The target is a nuclear transport factor 2 family protein from Flavobacteriaceae.

Target sequence: MTEQILLAFAEAWSSKNPDAIMTFFAGNCRYAPSICIGEKSVFEGEIEVRKAVKMLIEFDNSISSSVKNIFVNDDFGFWEWEYITQDDEKIMGCDAFKFRGNKIIEKNAFRKINL

Starting antibody Fv, with heavy (HC) and light (LC) chains each numbered sequentially: VH: QVQLVQSGAEVKKPGSSVKVSCKASGGISLATIYGWVRQAPGQGLEWVGSVYVYRGTTNYARKFQGRVTITADKSSNIAYMELTSLRFEDTAVYYCARNGVEYTPDEITDYRGAFVVWGQGTTVTVSS VL: QSALTQPPSASGSPGQSVTISCTGTYNNIGKYNYVSWYQQHAGKVPKLMIFEVSKRPSGVPDRFSGSKSGNTASLTVSGLQAEDEADYYCSSLADDGTKWVFGGGTKLTVL

Here is the predicted structure of the unmutated complex.
């Protein structure tokens, strides 16, 4: 896993294309979104993770995004992110990753609360 | 498919400057390094320099340090190379080329150390 | 002087194998597993044939193979065909991994 691969993953999210995003996940992946959706805080496997990805794309409804403070090695990664909503609100957070080869096996996301 | 389309041929006098453009049809990705490689008539390939779009970091071959500026403008989807204080020896075809990440449903390929997509080249002739 | 040394020419008959060497230093080929090979037909733009020492881009036939040992990388073209007649350039990351260096090129002739 490299910084350039994680940046390509960030661009897949910016494209709002679930098929492109899911290409970066391993088949036995786990995704903990930065918000809890209904009764679930963790989604496991391609089918569940794809559903969570679709819900997060719709929920966030971003117009722009960026990543910074990227740390990547073969086994895990971390980044800070921010995006601007359609209502011009700035949302910030970070993700922790686990990798197997060039694939994500775990994405654990957290966001700051704006009060 | 992403294509790199370069600006047209240039004839320049010694001591002048040239700015070559390279438009990326699919847009400029943050995940990409744009390199410039030149080829003088009858000669081999020579790396001039590069820009890593995400970090804005530029790197230049020692022989061009101080004479070359490489930029990428994500808003216009154009990468540029400007070479100043032109000499007769700068007569060459100048290629833009990029690395990047390609992905399919089954595979992610990282071309970090290689130039996978090449522009058509821009002939720069330095002549009195 | 090119940073990487290649033989100026190589040749072989159809169906044979040819190996093109590319010799650098520790600060490029020795240190980094980021060696690439480019094919350039006369009047054409370069095409990536091998990256990361031994990997092939999609669409490149498996008769093109790459390897390295110490400071020397090698491109092997097996089952030579007339269309393989071209100039071949090696390249490597160099120094702190942010710069590229190229070989002087090898003109491959199919006899």
């Amino acid at each position: 896993m490299t910084e350039q691969i994680l940046l390509a993953f960030a661009e897949a999210w910016s494209s709002k294309n679930p098929d492109a995003i899911m290409t970066f996940f391993a088949g036995n992946c786990r995704y903990a979104p930065s918000i809890c959706i209904g009764e679930k805080s963790v989604f496991e496997g391609e089918i569940e993770v794809r559903k969570a990805v679709k819900m997060l794309i719709e929920f966030d409804n971003s117009i722009s995004s960026s990543v910074k403070n990227i740390f990547v090695n073969d086994d895990f990664g971390f980044w800070e992110w921010e995006y601007i909503t359609q209502d011009d609100e700035k949302i910030m957070g970070c993700d922790a990753f686990k990798f197997r080869g060039n694939k994500i096996i775990e994405k654990n996301a957290f966001r700051k609360i704006n009060l | 498919q992403v294509q790199l389309v370069q600006s047209g041929a240039e004839v320049k006098k010694p001591g002048s400057s040239v700015k070559v453009s390279c438009k990326a049809s699919g847009g400029i990705s943050l995940a990409t390094i744009y390199g410039w490689v030149r080829q003088a008539p009858g000669q081999g390939l020579e790396w001039v320099g590069s820009v890593y779009v995400y970090r804005g970091t530029t790197n230049y071959a020692r022989k061009f340090q101080g004479r070359v500026t490489i930029t990428a403008d994500k808003s216009s989807n154009i990468a540029y190379m400007e070479l100043t204080s032109l000499r007769f020896e700068d007569t060459a075809v100048y290629y833009c080329a990029r690395n990047g990440v390609e992905y399919t449903p089954d595979e992610i390929t990282d071309y970090r150390g290689a130039f996978v997509v090449w522009g058509q080249g821009t002939t720069v002739t330095v002549s009195s | 002087q090119s940073a990487l040394t290649q033989p100026p020419s190589a040749s072989g008959s159809p169906g044979q194998s040819v190996t093109i060497s590319c010799t650098g230093t520790y600060n490029n080929i020795g240190k980094y597993n980021y060696v690439s090979w480019y094919q350039q037909h006369a009047g054409k733009v370069p095409k990536l044939m091998i990256f990361e020492v031994s990997k092939r881009p999609s669409g490149v036939p498996d008769r093109f193979s790459g390897s390295k040992s110490g400071n020397t990388a090698s491109l092997t073209v097996s089952g030579l065909q007339a269309e393989d007649e071209a100039d071949y350039y090696c390249s490597s990351l160099a120094d702190d991994g942010t710069k590229w260096v190229f070989g002087g090129g090898t003109k491959l002739t199919v006899l």

Every structure and outcome here comes from prediction rather than measurement.

In trial 1, grafting HC V101I onto the starting design, our first baseline, leaves its predicted grip on the target about the same. In CDR-H3, isoleucine rests against target Gln4, Ile5 and Ala8 just as valine does, while HC Asn99 loses its hydrogen bond to Gln4. The extra carbon seems to fit without adding anything, so valine stays.

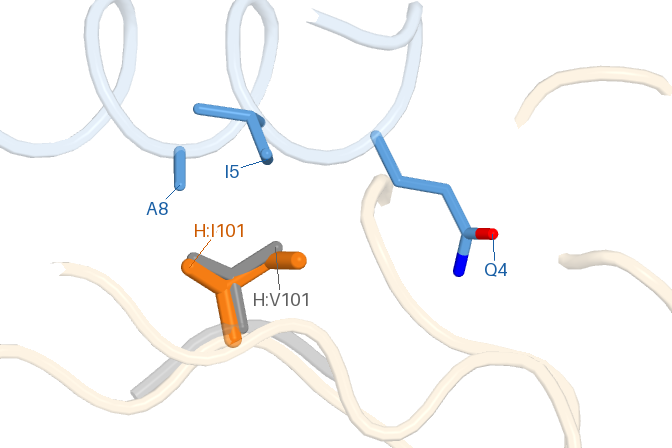
HC V101I, with the old side chain in gray, the new one in orange, and target Gln4, Ile5 and Ala8 in blue. Throughout, dashed lines are the polar contacts of just the one model drawn; some don't hold up in repeat predictions, and the text doesn't count them.

Upon HC N99D and R112H in trial 2, the complex is predicted to form more readily. Both changes lie in CDR-H3. HC Asp99 keeps asparagine's hydrogen bond to target Gln4, and HC His112 also hydrogen-bonds to Gln4, which arginine only grazed. A glutamine amide can both donate and accept hydrogen bonds, so this pair may complement it better. Both changes join the baseline.

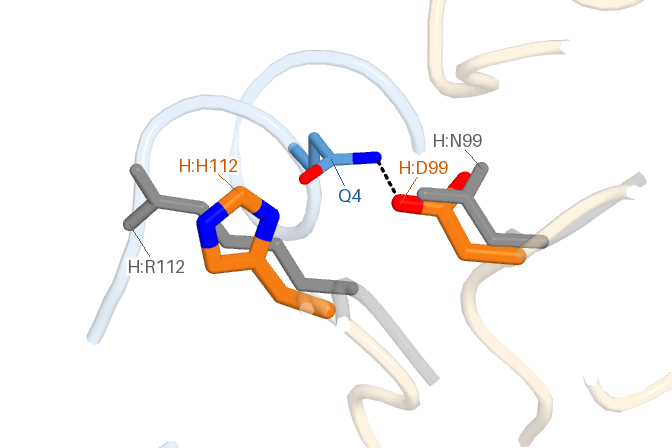
HC N99D and R112H beside target Gln4.

Once HC Y52G and R55H are made in trial 3, the binder is expected to grip far more loosely than the baseline does. In the baseline's CDR-H2, Tyr52 hydrogen-bonds to target Glu3 and leans on Gln4 and Leu7, while HC Arg55 forms a salt bridge with Glu3. The variant cannot be placed reliably, but glycine has no side chain and histidine is mostly neutral, so both packing and charge pairing probably suffer. Neither change is kept.

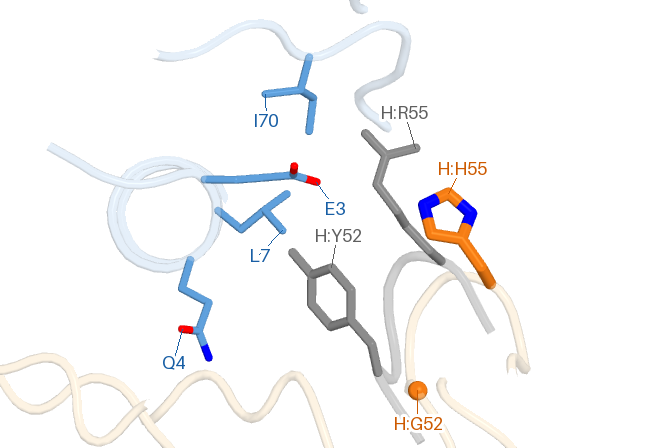
HC Y52G and R55H with target Glu3, Gln4, Leu7 and Ile70.

When HC V101F and Y103R are introduced in trial 4, the modelled complex is much weaker. The baseline fits HC Val101 against target Gln4, Ile5 and Ala8, and HC Tyr103 against a helical patch of Ala20, Thr23 and Phe24. With no trustworthy structure for the variant, we can only infer that phenylalanine is too bulky, that arginine's charge suits the largely nonpolar patch poorly, or both. The baseline stands.

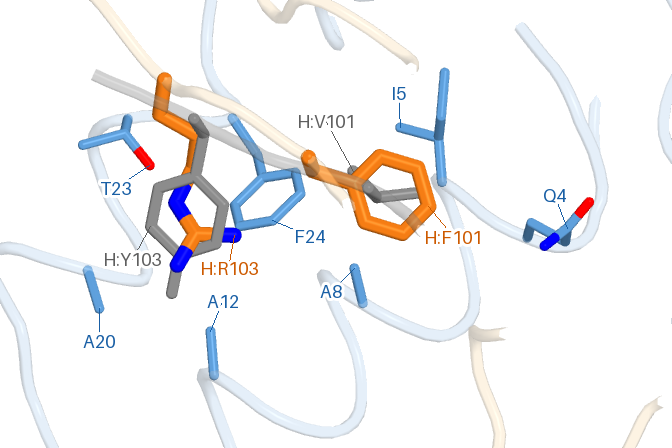
HC V101F and Y103R with target Gln4, Ile5, Ala8, Ala20, Thr23 and Phe24.

Trial 5 examines binding for HC T32I with Y54K, and the predicted result is a large loss. HC Thr32, in CDR-H1, only brushes target Gln4. HC Tyr54 does more, covering target Leu7, Val67 and Ile70 and hydrogen-bonding to the Val67 backbone. The variant's position is uncertain, though a charged lysine is plausibly a poor partner for those hydrophobic residues, and isoleucine may add to the harm. Both are dropped.

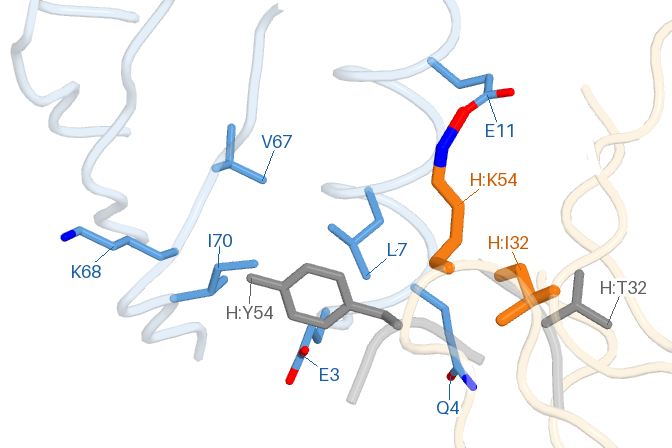
HC T32I and Y54K with target Gln4, Leu7, Val67 and Ile70.

In trial 6, grafting HC R55V and Y103Q onto the baseline greatly loosens its predicted grip. No dependable arrangement emerges. Valine cannot reproduce arginine's salt bridge to target Glu3, and glutamine lacks the ring that tyrosine lays on target Ala20, Thr23 and Phe24. Either loss could be responsible, and the baseline is unchanged.

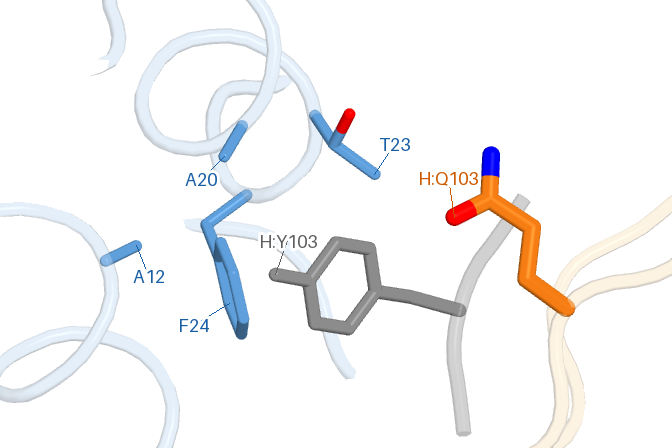
HC Y103Q, laid onto the earlier design's pose, with target Ala12, Ala20, Thr23 and Phe24.

Upon HC Y52K and T104V in trial 7, the complex is expected to form less readily. HC Lys52 turns tyrosine's hydrogen bond with target Glu3 into a salt bridge, but gives up the packing on Gln4 and Leu7. HC Val104 skims target Thr23 as threonine did, and HC Ile108 loses a backbone hydrogen bond to target Asn102. The new charge pair apparently cannot repay those losses, so both changes are set aside.

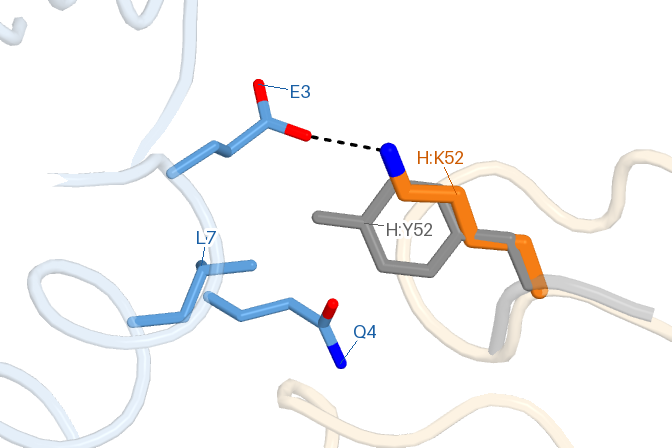
HC Y52K with target Glu3, Gln4 and Leu7.

Once HC P105Y is made in trial 8, the binder is predicted to grip about as tightly as the baseline. This CDR-H3 proline makes only glancing contact with target Thr23 and Lys103. In the variant, HC Tyr105 and Thr104 form backbone hydrogen bonds to target Thr23, and HC Asp106 does so to target Lys103, while the bond from HC Ile108 to target Asn102 disappears. The gains and loss may cancel, and proline stays.

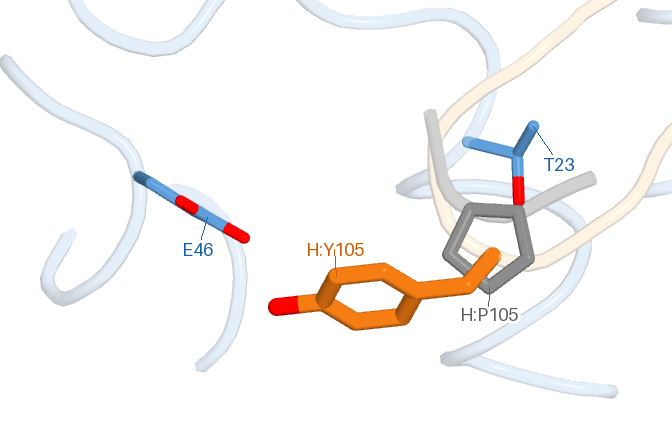
HC P105Y with target Thr23 and Glu46.

When HC S29F and Y54W are introduced in trial 9, the computed complex is weaker. Phenylalanine in CDR-H1 hardly meets target Glu11, to which serine hydrogen-bonded. Tryptophan still covers target Leu7 and Ile70 but loses tyrosine's packing and hydrogen bond at Val67, and HC Ala31 comes away from target Ala8. Each change removes a hydroxyl, and added bulk seems a poor substitute. Neither is carried forward.

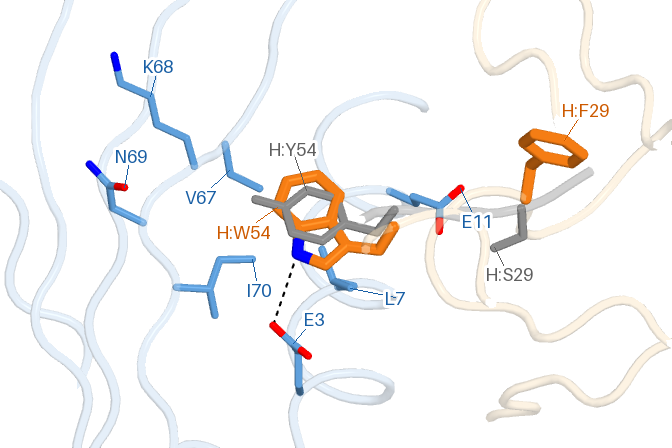
HC S29F and Y54W with target Leu7, Glu11, Val67 and Ile70.

Trial 10 examines HC V101I again, now alongside HC Asp99 and His112, and predicted binding is on a par with the baseline. Isoleucine meets the same target Gln4, Ile5 and Ala8 as valine, this time with no contact lost elsewhere. The site appears to accept either branched side chain, and valine remains.

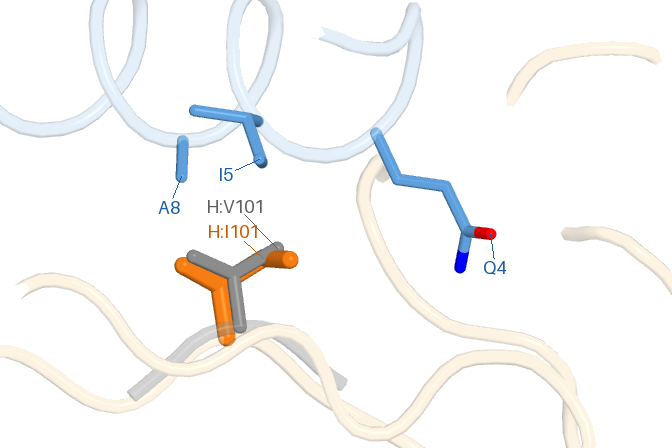
HC V101I against target Gln4, Ile5 and Ala8.

In trial 11, grafting on HC R55T and D99L sharply loosens the predicted grip. The variant finds no convincing placement. Threonine lacks the charge that pairs HC Arg55 with target Glu3, and leucine's side chain cannot hydrogen-bond to target Gln4 as HC Asp99 does. Lost polar partnerships are the likely cause, and the baseline holds.

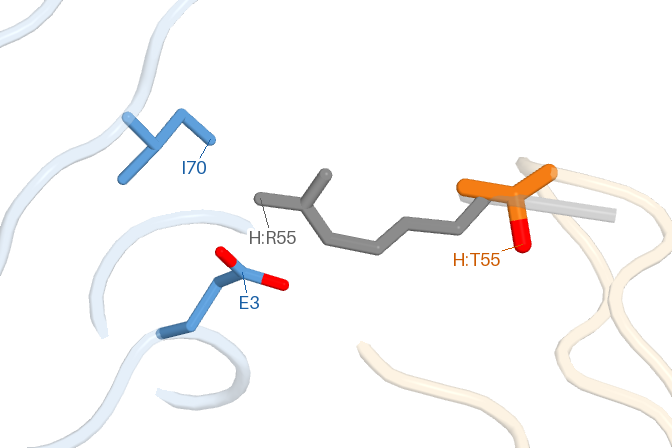
HC R55T, laid onto the earlier design's pose, with target Glu3 and Ile70.

Upon HC P105V and D106F in trial 12, the complex is predicted to form about as readily as before. HC Val105 keeps proline's faint contact with target Thr23, though not with Lys103, and HC Phe106 grazes Lys103 as aspartate did. These positions sit at the rim, where hydrophobic side chains probably find little to bury against. Neither change is adopted.

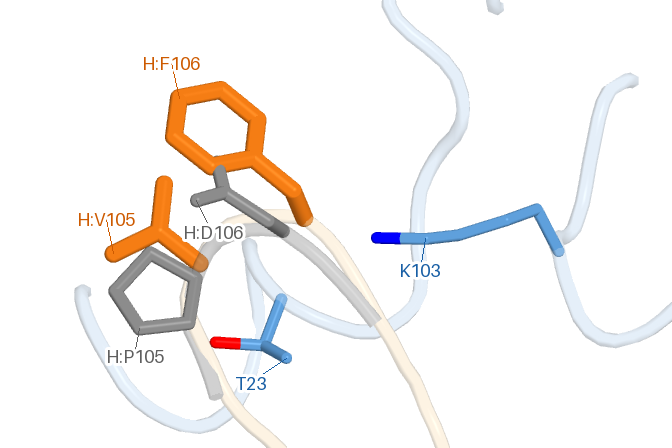
HC P105V and D106F near target Thr23 and Lys103.

Once HC L30R and T32L are made in trial 13, the binder is expected to hold the target far more loosely. In the baseline, HC Leu30 makes a backbone hydrogen bond to target Glu11, and HC Thr32 just reaches target Gln4. Those contacts do not explain the result, and the variant's structure is unreliable. Larger side chains might distort CDR-H1. Both changes are discarded.

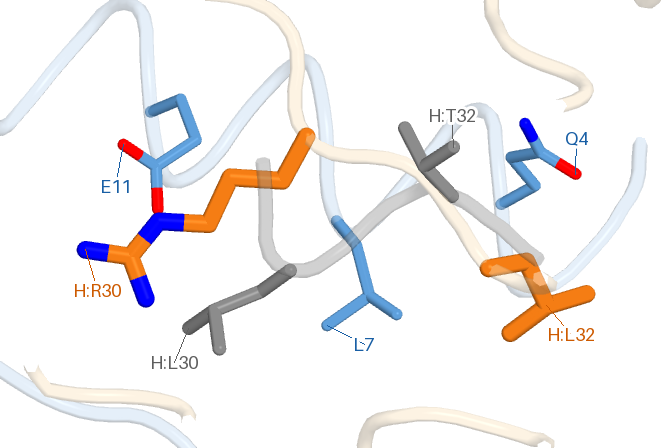
HC L30R and T32L with target Gln4, Leu7 and Glu11.

When HC V53L and Y103H are introduced in trial 14, the modelled complex is tighter. HC position 53 has no consistent target contact before or after. HC His103 keeps a ring against target Ala20 and Phe24 and hydrogen-bonds to Thr23, where tyrosine only packed. HC Pro105 also settles onto Thr23, although HC Ala31 leaves target Ala8 and HC Tyr54 loses its hydrogen bond to target Val67. A compact polar ring may suit this patch, but leucine could help indirectly. Both enter the baseline.

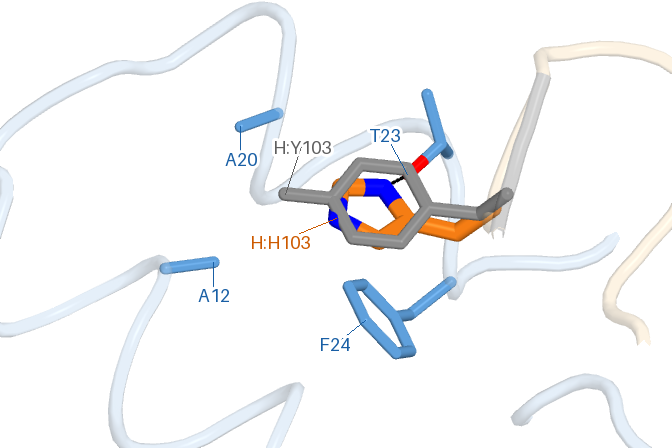
HC Y103H with target Ala12, Ala20, Thr23 and Phe24.

Trial 15 examines HC T32A, and the result is a predicted gain in binding over the baseline. Alanine touches target Gln4 as lightly as threonine did, but HC Ala31 regains its packing on target Ala8 and HC His112 now packs against Gln4. A smaller residue may let the loops sit closer, which would fit the poor showing of the pairs containing isoleucine or leucine here. The change is kept.

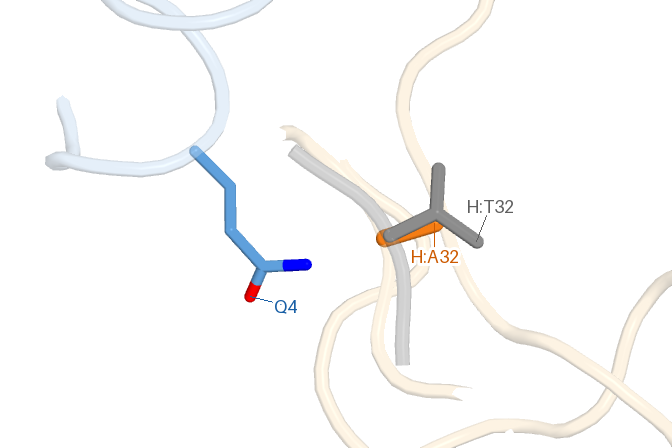
HC T32A near target Gln4.

The best design carries HC T32A, V53L, N99D, Y103H and R112H, with the LC unchanged. It is predicted to bind far better than the start, with moderate confidence in its modelled interface.

Final sequence: VH: QVQLVQSGAEVKKPGSSVKVSCKASGGISLAAIYGWVRQAPGQGLEWVGSVYLYRGTTNYARKFQGRVTITADKSSNIAYMELTSLRFEDTAVYYCARDGVEHTPDEITDYHGAFVVWGQGTTVTVSS VL: QSALTQPPSASGSPGQSVTISCTGTYNNIGKYNYVSWYQQHAGKVPKLMIFEVSKRPSGVPDRFSGSKSGNTASLTVSGLQAEDEADYYCSSLADDGTKWVFGGGTKLTVL

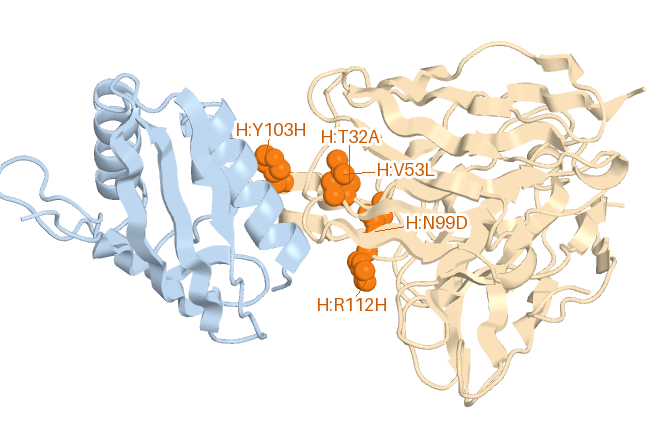
The whole final complex, with the target in pale blue, the binder in pale orange and side chains that differ from the start as orange spheres.

The predictions favor a heavy chain that gives the target's first helix polar partners: HC Tyr52 and Arg55 for Glu3, HC Asp99, His112 and the Ala31 backbone for Gln4, and HC Ser29 and the Leu30 backbone for Glu11. For packing, they favor tyrosine at HC 54 over target Leu7, Val67 and Ile70, valine or isoleucine at HC 101, and a ring such as histidine at HC 103 against target Ala20, Thr23 and Phe24. HC Ile108 and Asp110, never varied, add contacts around target Ile5. At HC 32 they favor a small residue, and alanine there is the only gain traced to a single change.

The changes tried at HC 105 and 106 offer little. The predictions argue against removing the charge at HC 55, stripping the rings from HC 52, 54 or 103, trading hydrogen-bonding side chains for hydrophobic ones, and putting large residues at HC 32 or 101 or arginine at HC 30, though each of these cautions rests on paired changes.